The target is a DUF4433 domain-containing protein from Bacteroidales.

Target sequence: MNRRSNWEDFKNILEQNHITKLYHFTDRDNLENIIKNGGLYSWKDCEERGINIPKPGGGGPGSPSWSLDKRDNLEHYVRVSFTMNHPMMYVAMNEGRISNPVILEIDPEVIYDENTKYADRNAVRNGAHVGGSLEDFKKIHFQTIKARNHFDFDVDEQPFYQAEILVKNTIPLKYIKNIGNFGIPIPSQPQML

Starting minibinder sequence: SRRERLLAALTSLAEEFRRDPDLSDDDREQAAYALSFLLIQIRSDGNTRFLRRSTLARFIKKNFRGFQRERAERVIERAFRQ

Computed backbone of the complex, before any changes:
Amino acid sequence: MNRRSNWEDFKNILEQNHITKLYHFTDRDNLENIIKNGGLYSWKDCEERGINIPKPGGGGPGSPSWSLDKRDNLEHYVRVSFTMNHPMMYVAMNEGRISNPVILEIDPEVIYDENTKYADRNAVRNGAHVGGSLEDFKKIHFQTIKARNHFDFDVDEQPFYQAEILVKNTIPLKYIKNIGNFGIPIPSQPQML
Amino acid sequence: SRRERLLAALTSLAEEFRRDPDLSDDDREQAAYALSFLLIQIRSDGNTRFLRRSTLARFIKKNFRGFQRERAERVIERAFRQ
């Protein structure tokens, strides 16, 4: 990962808003493959590399949103949130796509990568502001993303609770801060692609 | 039980909205979020918050609009009449 030239402006905003972690929900059954392959890959990168994810939470072929990801050129992005309590997690659980939810804690360093994009809500939602500039990052409703859950807000503000960081291709294991907390051995030399 | 009746009613409502061709994608998605949240909360052992009529009614009023609100309110009222 290579930091963008204005990365310190992003850092100042994170500090002002007390953002020290980002999150990605997944299924415990996915962790062995995440560890084996040295990171968390976008669904399209999993497909291209033959990486099997037993419990995909969203996106990818057969999901309701995969055509929207293709339309918006987001297939190669890992979706990362500011909340531990993402409403899509509840949907995935009720639809049986996730049975053993776990929350991965992602290092905010991924925000500084030159290829990272920022969305003020779900990136494929109608009216979302998506882009790779500091101005796009500033459109995130930082007062809203700190809430305990989506439903603390009126319906007009709720979409902004789903603001996301779009990391291109993969998040290496070293940026998944709690990956060692799930009782799954981590090889000293993970197999990176 | 009240829990069982609410789970059945809200599950049926979620299927109804999921299949409704006249809902916008945004309205369908928002309904899926709200109903999935309620179902998870109501299934949780020891969580009685959303078994209370007033709490559930307030949630519906806040998170649904128009026809979806009216339909959800009717479904909830029927479930509590038992």
């Amino acid at each position: 990962m290579n930091r963008r030239s204005n990365w310190e402006d992003f850092k100042n905003i994170l500090e002002q808003n007390h953002i020290t972690k980002l999150y990605h929900f997944t299924d415990r059954d996915n962790l062995e493959n995440i560890i084996k392959n040295g990171g968390l890959y976008s669904w399209k990168d999993c497909e291209e590399r033959g990486i099997n994810i037993p419990k995909p939470g969203g996106g990818g072929p057969g999901s309701p949103s995969w055509s929207l990801d293709k339309r918006d050129n987001l297939e190669h992005y890992v979706r990362v949130s500011f909340t531990m309590n993402h409403p899509m997690m509840y949907v995935a659980m009720n639809e049986g796509r996730i049975s053993n939810p776990v929350i991965l804690e992602i290092d905010p360093e991924v925000i500084y990568d030159e290829n990272t994009k920022y969305a003020d809500r779900n990136a494929v939602r109608n009216g979302a502001h998506v882009g790779g500039s500091l101005e796009d990052f500033k459109k995130i409703h930082f007062q809203t993303i700190k809430a305990r859950n989506h439903f603390d807000f009126d319906v007009d503000e709720q979409p902004f609770y789903q603001a996301e960081i779009l990391v291109k291709n993969t998040i290496p294991l070293k940026y998944i801060k709690n990956i060692g907390n799930f009782g799954i051995p981590i090889p000293s030399q993970p197999q990176m692609l | 039980s009240r829990r069982e009746r609410l789970l059945a009613a809200l599950t049926s409502l979620a299927e109804e909205f999921r299949r409704d061709p006249d809902l916008s994608d945004d309205d369908r998605e928002q309904a899926a979020y709200a109903l999935s949240f309620l179902l998870i909360q109501i299934r949780s052992d020891g969580n009685t918050r959303f078994l209370r009529r007033s709490t559930l009614a307030r949630f519906i009023k806040k998170n649904f609009r128009g026809f979806q609100r009216e339909r959800a309110e009717r479904v909830i009222e029927r479930a509590f009449r038992q």

The structures and the verdicts on binding described here all come from computational prediction; none of them was measured in an experiment.

The first mutant carried Ser36Arg, in helix 2 of the binder. The mutation was predicted to be strongly deleterious, so the starting design remained the parent. In that parent, Ser36 sat against Tyr90, Val91 and Asn94 of the target. With arginine in its place, the prediction did not settle on a trustworthy arrangement of the two proteins, so there are no new contacts to interpret. A likely reason is size and charge: arginine is much longer than serine and carries a positive charge, which may be hard to accommodate where a small side chain had been.

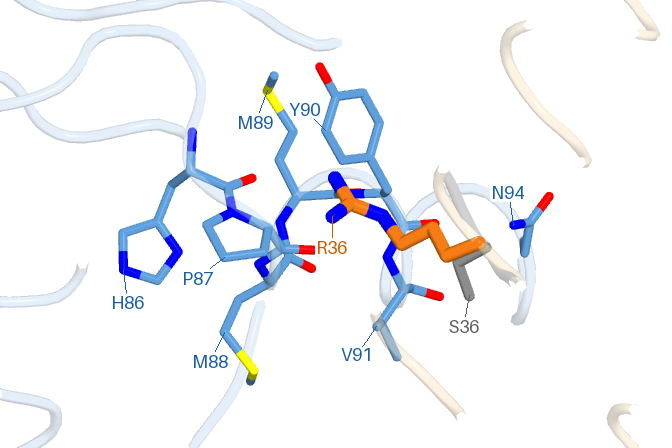
Ser36Arg laid onto the parent's pose, with the old side chain in gray, the new one in orange and target residues including Tyr90, Val91 and Asn94 in blue. Dashes in these pictures mark polar contacts in a single prediction; the text follows the consensus of the predictions, so the two can differ.

Next came Ile40Val, one helical turn further along helix 2. This mutant came out far ahead in the prediction and became the new parent. Both isoleucine and valine rested against the target's Tyr90 and Met93, so the hydrophobic character of the site was kept. Elsewhere, the binder's Ser36 lost its contact with Asn94. Valine is one carbon smaller, and it may simply fit better here, but the contacts do not account for so large a predicted gain.

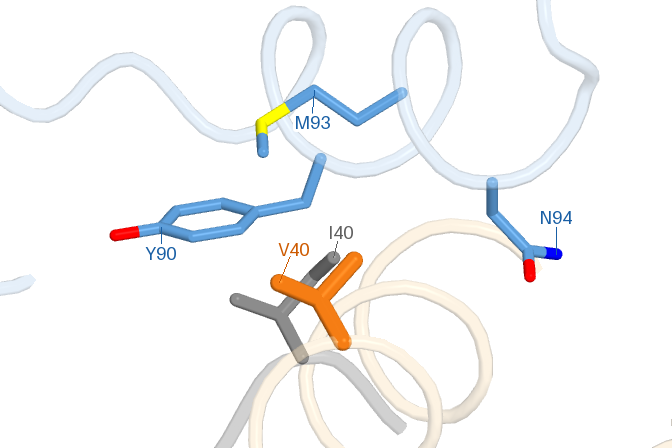
Ile40Val beside the target's Tyr90, Met93 and Asn94.

The following mutant tested Asp26Gln, near the start of helix 2. Predicted binding was reduced, and the parent was kept. Asp26 had formed a salt bridge with the target's Arg125; glutamine only came near that arginine. Tyr33 of the binder gained a contact with the target's His150, which evidently did not compensate in the prediction. The plain inference is that a neutral side chain cannot replace the charge attraction between aspartate and arginine.

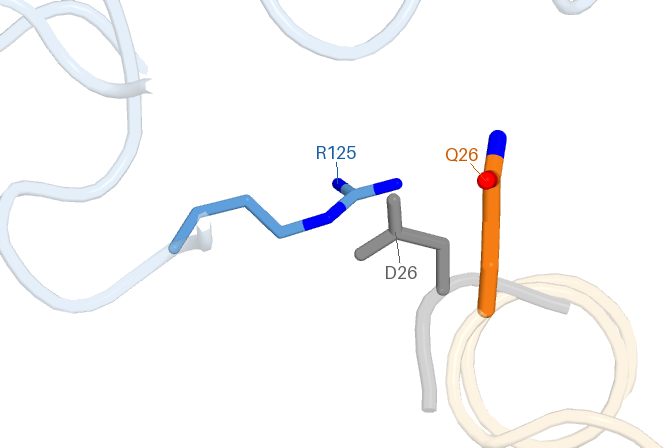
Asp26Gln beside the target's Arg125.

Arg65Trp moved the test to a loop of the binder. It was predicted to diminish binding, and the parent stood. Arg65 had touched the target's Val155 and formed a salt bridge with its Asp156. Tryptophan kept the contact with Val155 but lost the salt bridge, since it has no charge to offer. The likely lesson is that a large aromatic surface did not make up for the missing positive charge beside an acidic residue.

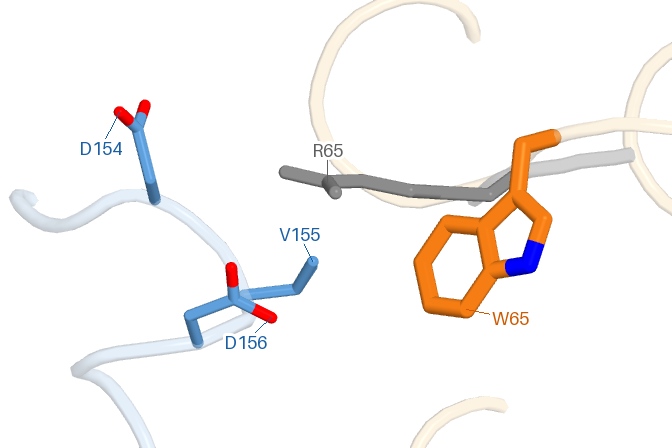
Arg65Trp with the target's Asp154, Val155 and Asp156.

In the next mutant, Glu29His changed a residue on helix 2, one turn after Asp26. The prediction placed it behind the parent, which was retained. Glu29 had made only marginal contact with the target's Asn122 and Arg125, whereas histidine lay firmly against Arg125. More contact, then, did not mean better predicted binding. Glutamate is negatively charged and histidine is not, so the probable cost was the loss of a favorable charge near the target's arginine.

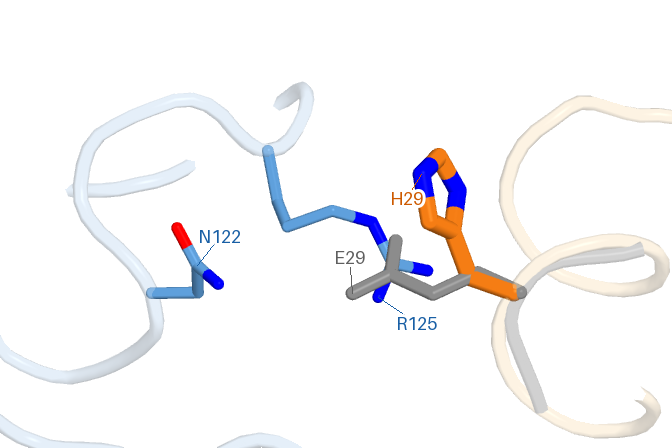
Glu29His near the target's Asn122 and Arg125.

Phe37Tyr, in the middle of helix 2, added a single hydroxyl group to an aromatic ring. The result was a predicted gain, and this mutant became the parent. Phe37 had rested against the target's Tyr90 and Phe151. Tyrosine held both of those contacts and added a hydrogen bond to the target's Asn149. The improvement plausibly reflects that combination: the aromatic ring stayed where it was useful, while the hydroxyl gave a polar neighbor something to bond with.

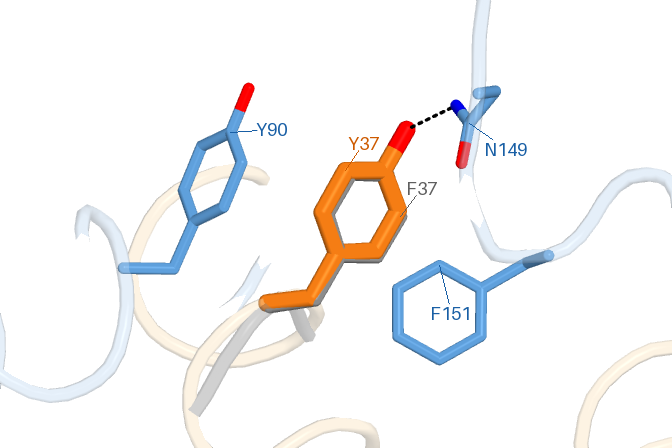
Phe37Tyr with the target's Tyr90, Asn149 and Phe151.

Glu29His was then tried again, this time in the background containing Tyr37. Once more it was predicted to be deleterious, and the parent did not change. The histidine now both touched Arg125 of the target and formed a hydrogen bond with it, while the binder's Asp26 lost some of its packing against the same arginine. Even with a hydrogen bond, the swap fell behind, which fits the earlier inference that negative charge matters at this position.

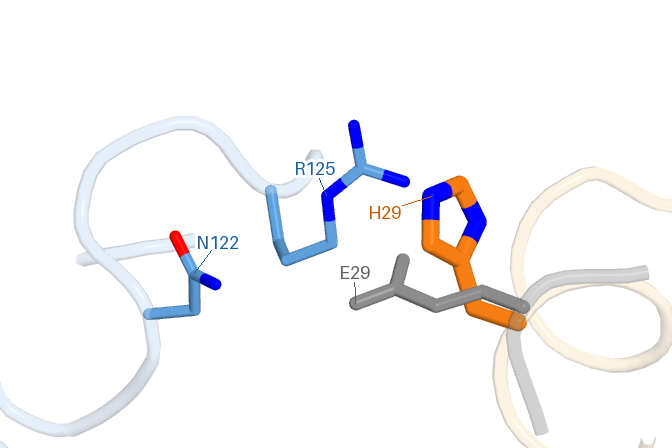
Glu29His, in the Tyr37 background, near the target's Asn122 and Arg125.

Ala34Val enlarged a small hydrophobic residue on helix 2. It was predicted to boost binding, and the mutant was carried forward as the new parent. Alanine and valine both sat against the target's Phe151, and the binder's Asp26 lost its packing against Arg125. The list of contacts therefore shows no new partner. A reasonable inference is that valine's larger hydrophobic side chain covers the aromatic ring of Phe151 more fully than alanine's single methyl group.

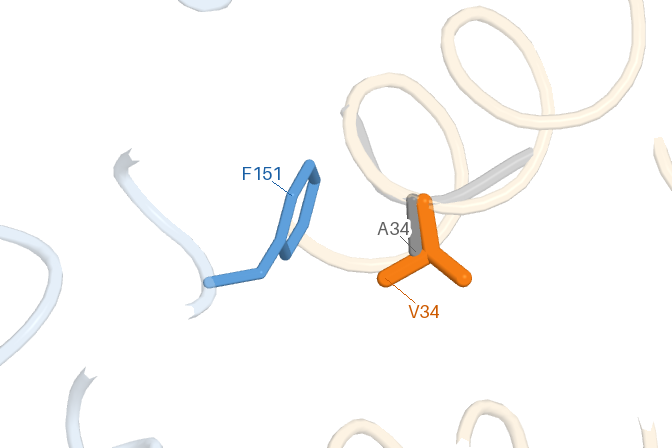
Ala34Val beside the target's Phe151.

Asn63Asp shifted attention to helix 3, exchanging an amide for a carboxylate of nearly the same size. Predicted binding was reduced, so the parent stayed in place. Both side chains touched the target's Phe151 and hydrogen-bonded to its Gln158. Around them, the binder's Glu29 gained contact with Arg125 and Lys62 gained a hydrogen bond to the backbone of Phe153, while Tyr33 lost its contact with Phe151. These changes do not clearly explain the loss. The added negative charge is the main chemical difference, and it may be unwelcome here.

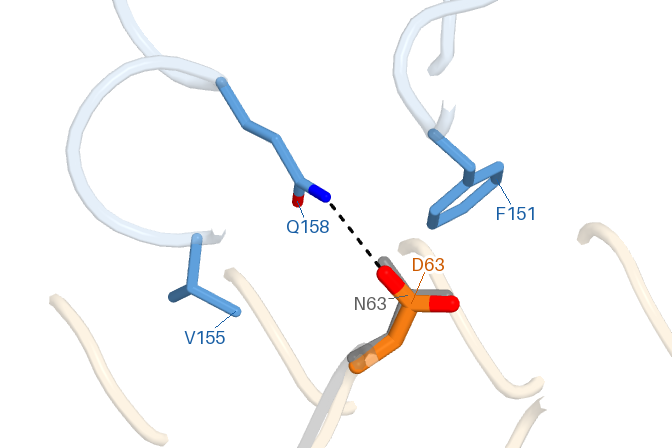
Asn63Asp with the target's Phe151, Val155 and Gln158.

Tyr33Val replaced a large aromatic residue on helix 2 with a small aliphatic one. The mutation was predicted to be neutral, and the parent was retained. Tyr33 had reached Pro87, Met88, Val91, Phe151 and Gln162 of the target, with a hydrogen bond to Gln162. Valine kept only Pro87 and Phe151. Glu29 of the binder gained contact with Arg125, but Val34 lost its contact with Phe151. Tyrosine's wider reach apparently contributed little to the prediction, perhaps because a hydrophobic side chain of either size suits this spot.

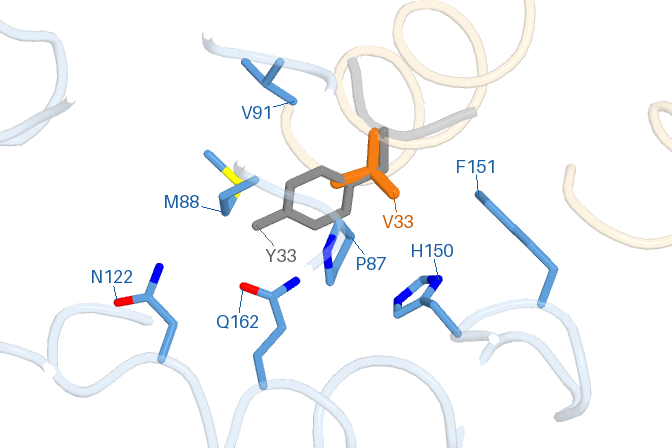
Tyr33Val with target residues including Pro87, Val91, Phe151 and Gln162.

The next mutant carried Asn47Ser, in a loop of the binder. Predicted binding was essentially unchanged, and the parent remained. Neither asparagine nor serine had a lasting contact with the target. Exchanging one small polar residue for another away from the interface would be expected to matter little, and that is what the prediction showed.

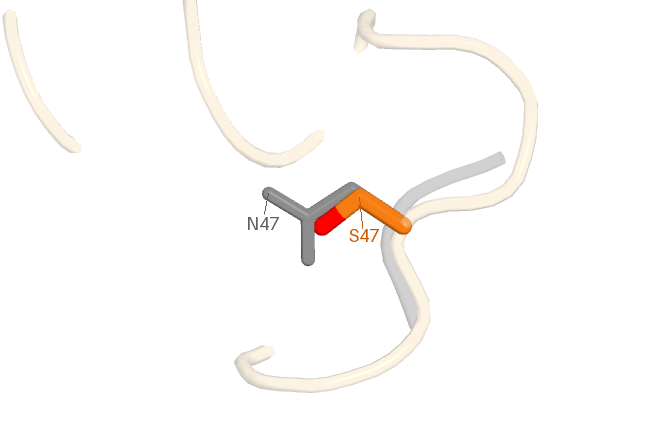
Asn47Ser in its loop, with no target residue close enough to be drawn.

Arg43Lys, toward the end of the interface on helix 2, swapped one positively charged side chain for another. It came out level with the parent in the prediction, and the parent was kept. Both side chains formed a hydrogen bond with the target's Asn94. The binder's Tyr33 lost contact with Phe151, without a visible effect on the outcome. The simplest inference is that either long, positively charged residue can serve Asn94.

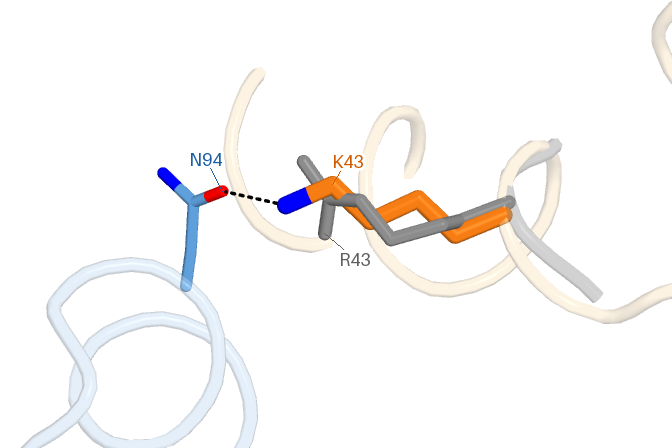
Arg43Lys beside the target's Asn94.

Two mutations on helix 2 were then combined: Val34Ile and Leu39Phe. Together they produced a predicted loss, and the parent held its place. Each new side chain kept its predecessor's partner: position 34 stayed against the target's Phe151, and position 39 against Asn94. Nearby, however, Arg43 lost its hydrogen bond to Asn94 and Tyr33 lost its contact with Phe151, although Lys62 gained a hydrogen bond to the backbone of Phe153. Added bulk may have disturbed the neighboring residues, but this mutant cannot show which of the two mutations was responsible.

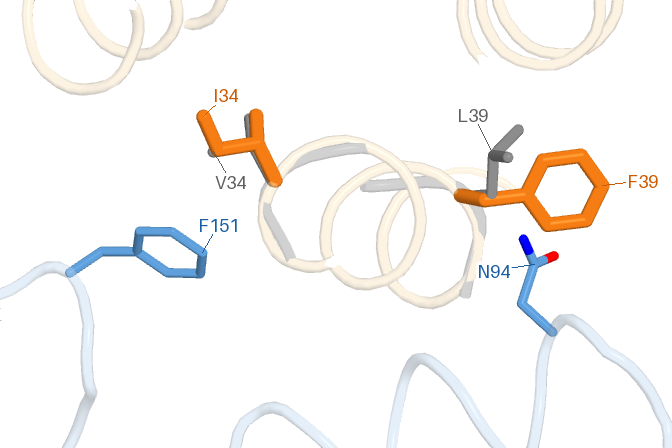
Val34Ile and Leu39Phe with the target's Asn94 and Phe151.

Another pair followed, Glu29Gln with Gln30Met, on adjacent residues of helix 2. The double mutant was predicted to bind less well, and the parent was left as it was. In this parent, Glu29 formed a salt bridge with the target's Arg125, and Gln30 a hydrogen bond with its Gln158. Glutamine at 29 hardly met Arg125, and methionine at 30 had no lasting contact. Two polar interactions thus disappeared together, a likely source of the loss, though their separate shares are unknown.

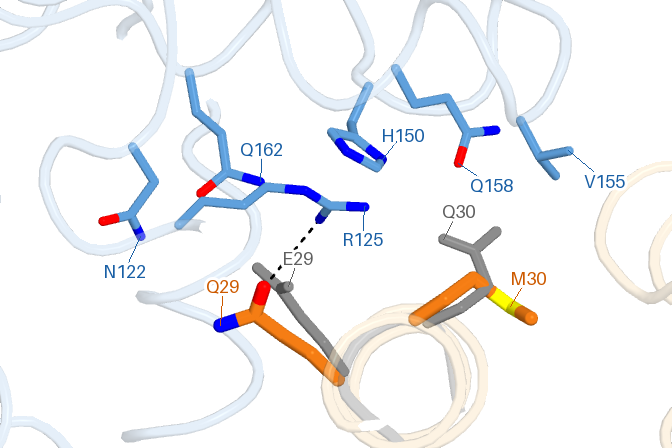
Glu29Gln and Gln30Met with target residues including Arg125, Val155 and Gln158.

The next mutant joined Ala32Arg to Tyr33Val, again on helix 2. It came out ahead in the prediction and became the parent. Ala32 had been at the edge of contact with the target's Val91; arginine rested against Val91 and formed a salt bridge with Glu95, despite lying close to the like-charged Arg97. Val33 kept contact with Phe151 but lost tyrosine's other partners. Ser36 lost contact with Tyr90 but gained a hydrogen bond to Asn94, which Val40 now also touched, and Glu29 packed against Arg125. Because Tyr33Val alone had been neutral in the same background, the gain probably depends on Ala32Arg, either by itself or together with Val33. The new charge pairing with Glu95 is a plausible reason.

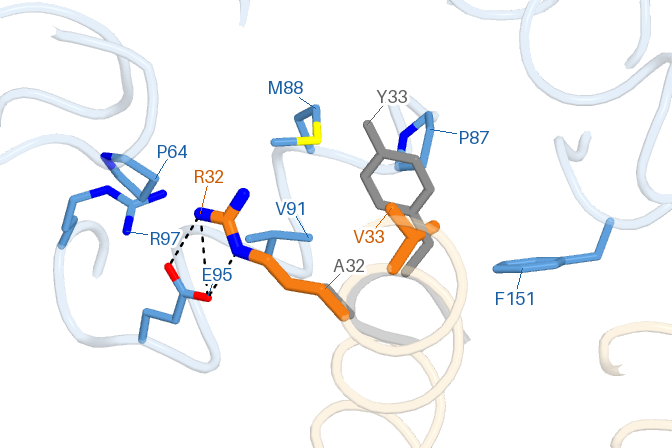
Ala32Arg and Tyr33Val with target residues including Val91, Glu95, Arg97 and Phe151.

Ser36Val and Lys62Phe were next introduced together, on helices 2 and 3. Predicted binding dropped sharply, and the parent was retained. Valine kept serine's contacts with the target's Val91 and Asn94 but lost the hydrogen bond to Asn94. Phenylalanine at 62 touched Phe153, but gave up lysine's hydrogen bonds to the backbone of Phe151 and Asp152. Gln30 gained contact with Val155, whereas Arg32 lost Val91, Leu39 lost Asn94 and Val40 lost Met93. Both mutations exchanged a polar side chain for a hydrophobic one, which may explain the loss, but the blame cannot be divided between them.

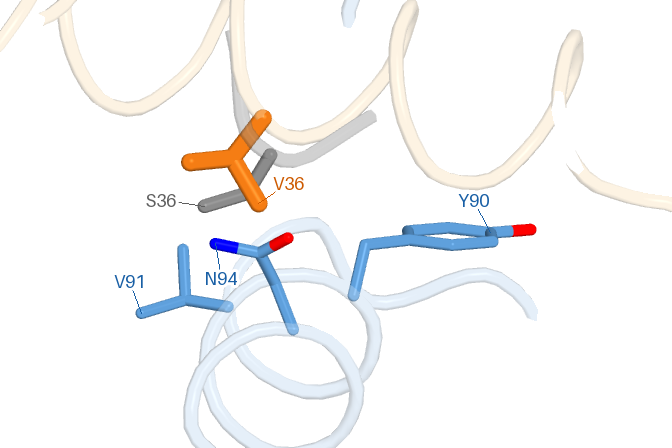
Ser36Val, from the double mutant with Lys62Phe, beside the target's Tyr90, Val91 and Asn94.

Ser36Lys returned to the same helix 2 position with a long, positively charged side chain. It was far behind in the prediction, and the parent was unchanged. Serine had touched Val91 and Asn94 and hydrogen-bonded to Asn94. Lysine instead lay against the target's Met93 and Pro101 and hydrogen-bonded to Asn100, but the whole binder had settled in a different pose, so the contacts cannot be compared one for one. As with arginine, size and charge are the likely obstacles to keeping the original arrangement.

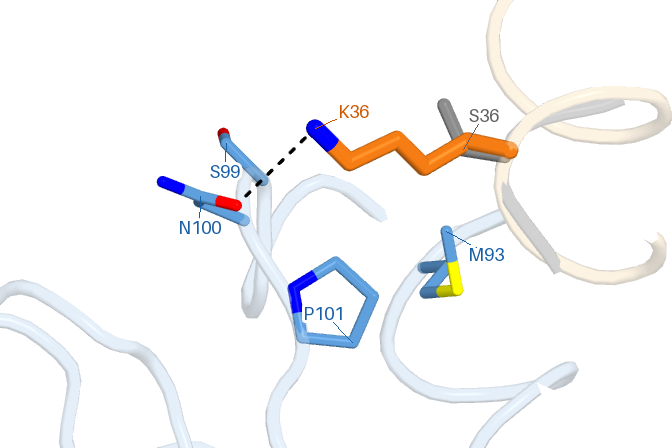
Ser36Lys in its new pose, with the old binder laid over it and the target's Met93, Ser99, Asn100 and Pro101 drawn.

The best design overall was therefore the parent that combined Ala32Arg, Tyr33Val, Ala34Val, Phe37Tyr and Ile40Val, and its predicted binding was far better than that of the starting minibinder.

Best design sequence: SRRERLLAALTSLAEEFRRDPDLSDDDREQARVVLSYLLVQIRSDGNTRFLRRSTLARFIKKNFRGFQRERAERVIERAFRQ

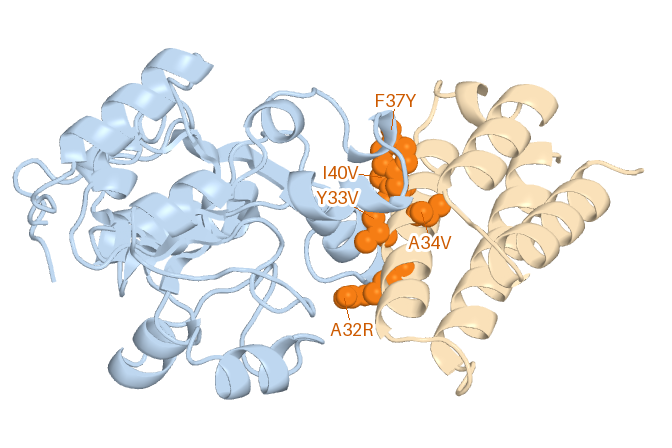
The whole complex of the best design, with the target in pale blue, the binder in pale orange and the side chains that differ from the start as orange spheres.

Taken together, the predictions favor a binder whose helix 2 carries most of the interface, supported by helix 3 and the loop at Arg65. Near the target's Arg125, they favor negative charge: aspartate at 26 and glutamate at 29. At 32, arginine is favored for its pairing with the target's Glu95, though it was tested only alongside Val33. Position 33 accepts tyrosine or valine.

Against the target's Tyr90, Met93 and Phe151, the favored side chains are hydrophobic or aromatic but closely sized: valine at 34 and 40, and tyrosine at 37, where the hydroxyl also reaches Asn149. Bulkier residues at 34 and 39 looked unhelpful, but only as a pair. Position 36 calls for small, polar serine; long, positively charged residues there are the clearest thing to avoid, and valine is doubtful, having failed only in company with Lys62Phe. At 43, arginine and lysine serve equally well.

On the other side of the interface, the predictions favor neutral asparagine at 63 over aspartate, and positively charged arginine at 65, facing Asp156. Keeping Gln30 and Lys62 for their hydrogen bonds is sensible, although neither was tested alone. Phe59, which sits against Phe151, was never varied, so its importance remains an assumption. The broader caution is that an extra contact is no guarantee of better predicted binding: histidine at 29 gained contact with Arg125 and still fell behind, so matching the charge and size of the target's surface matters more than touching it.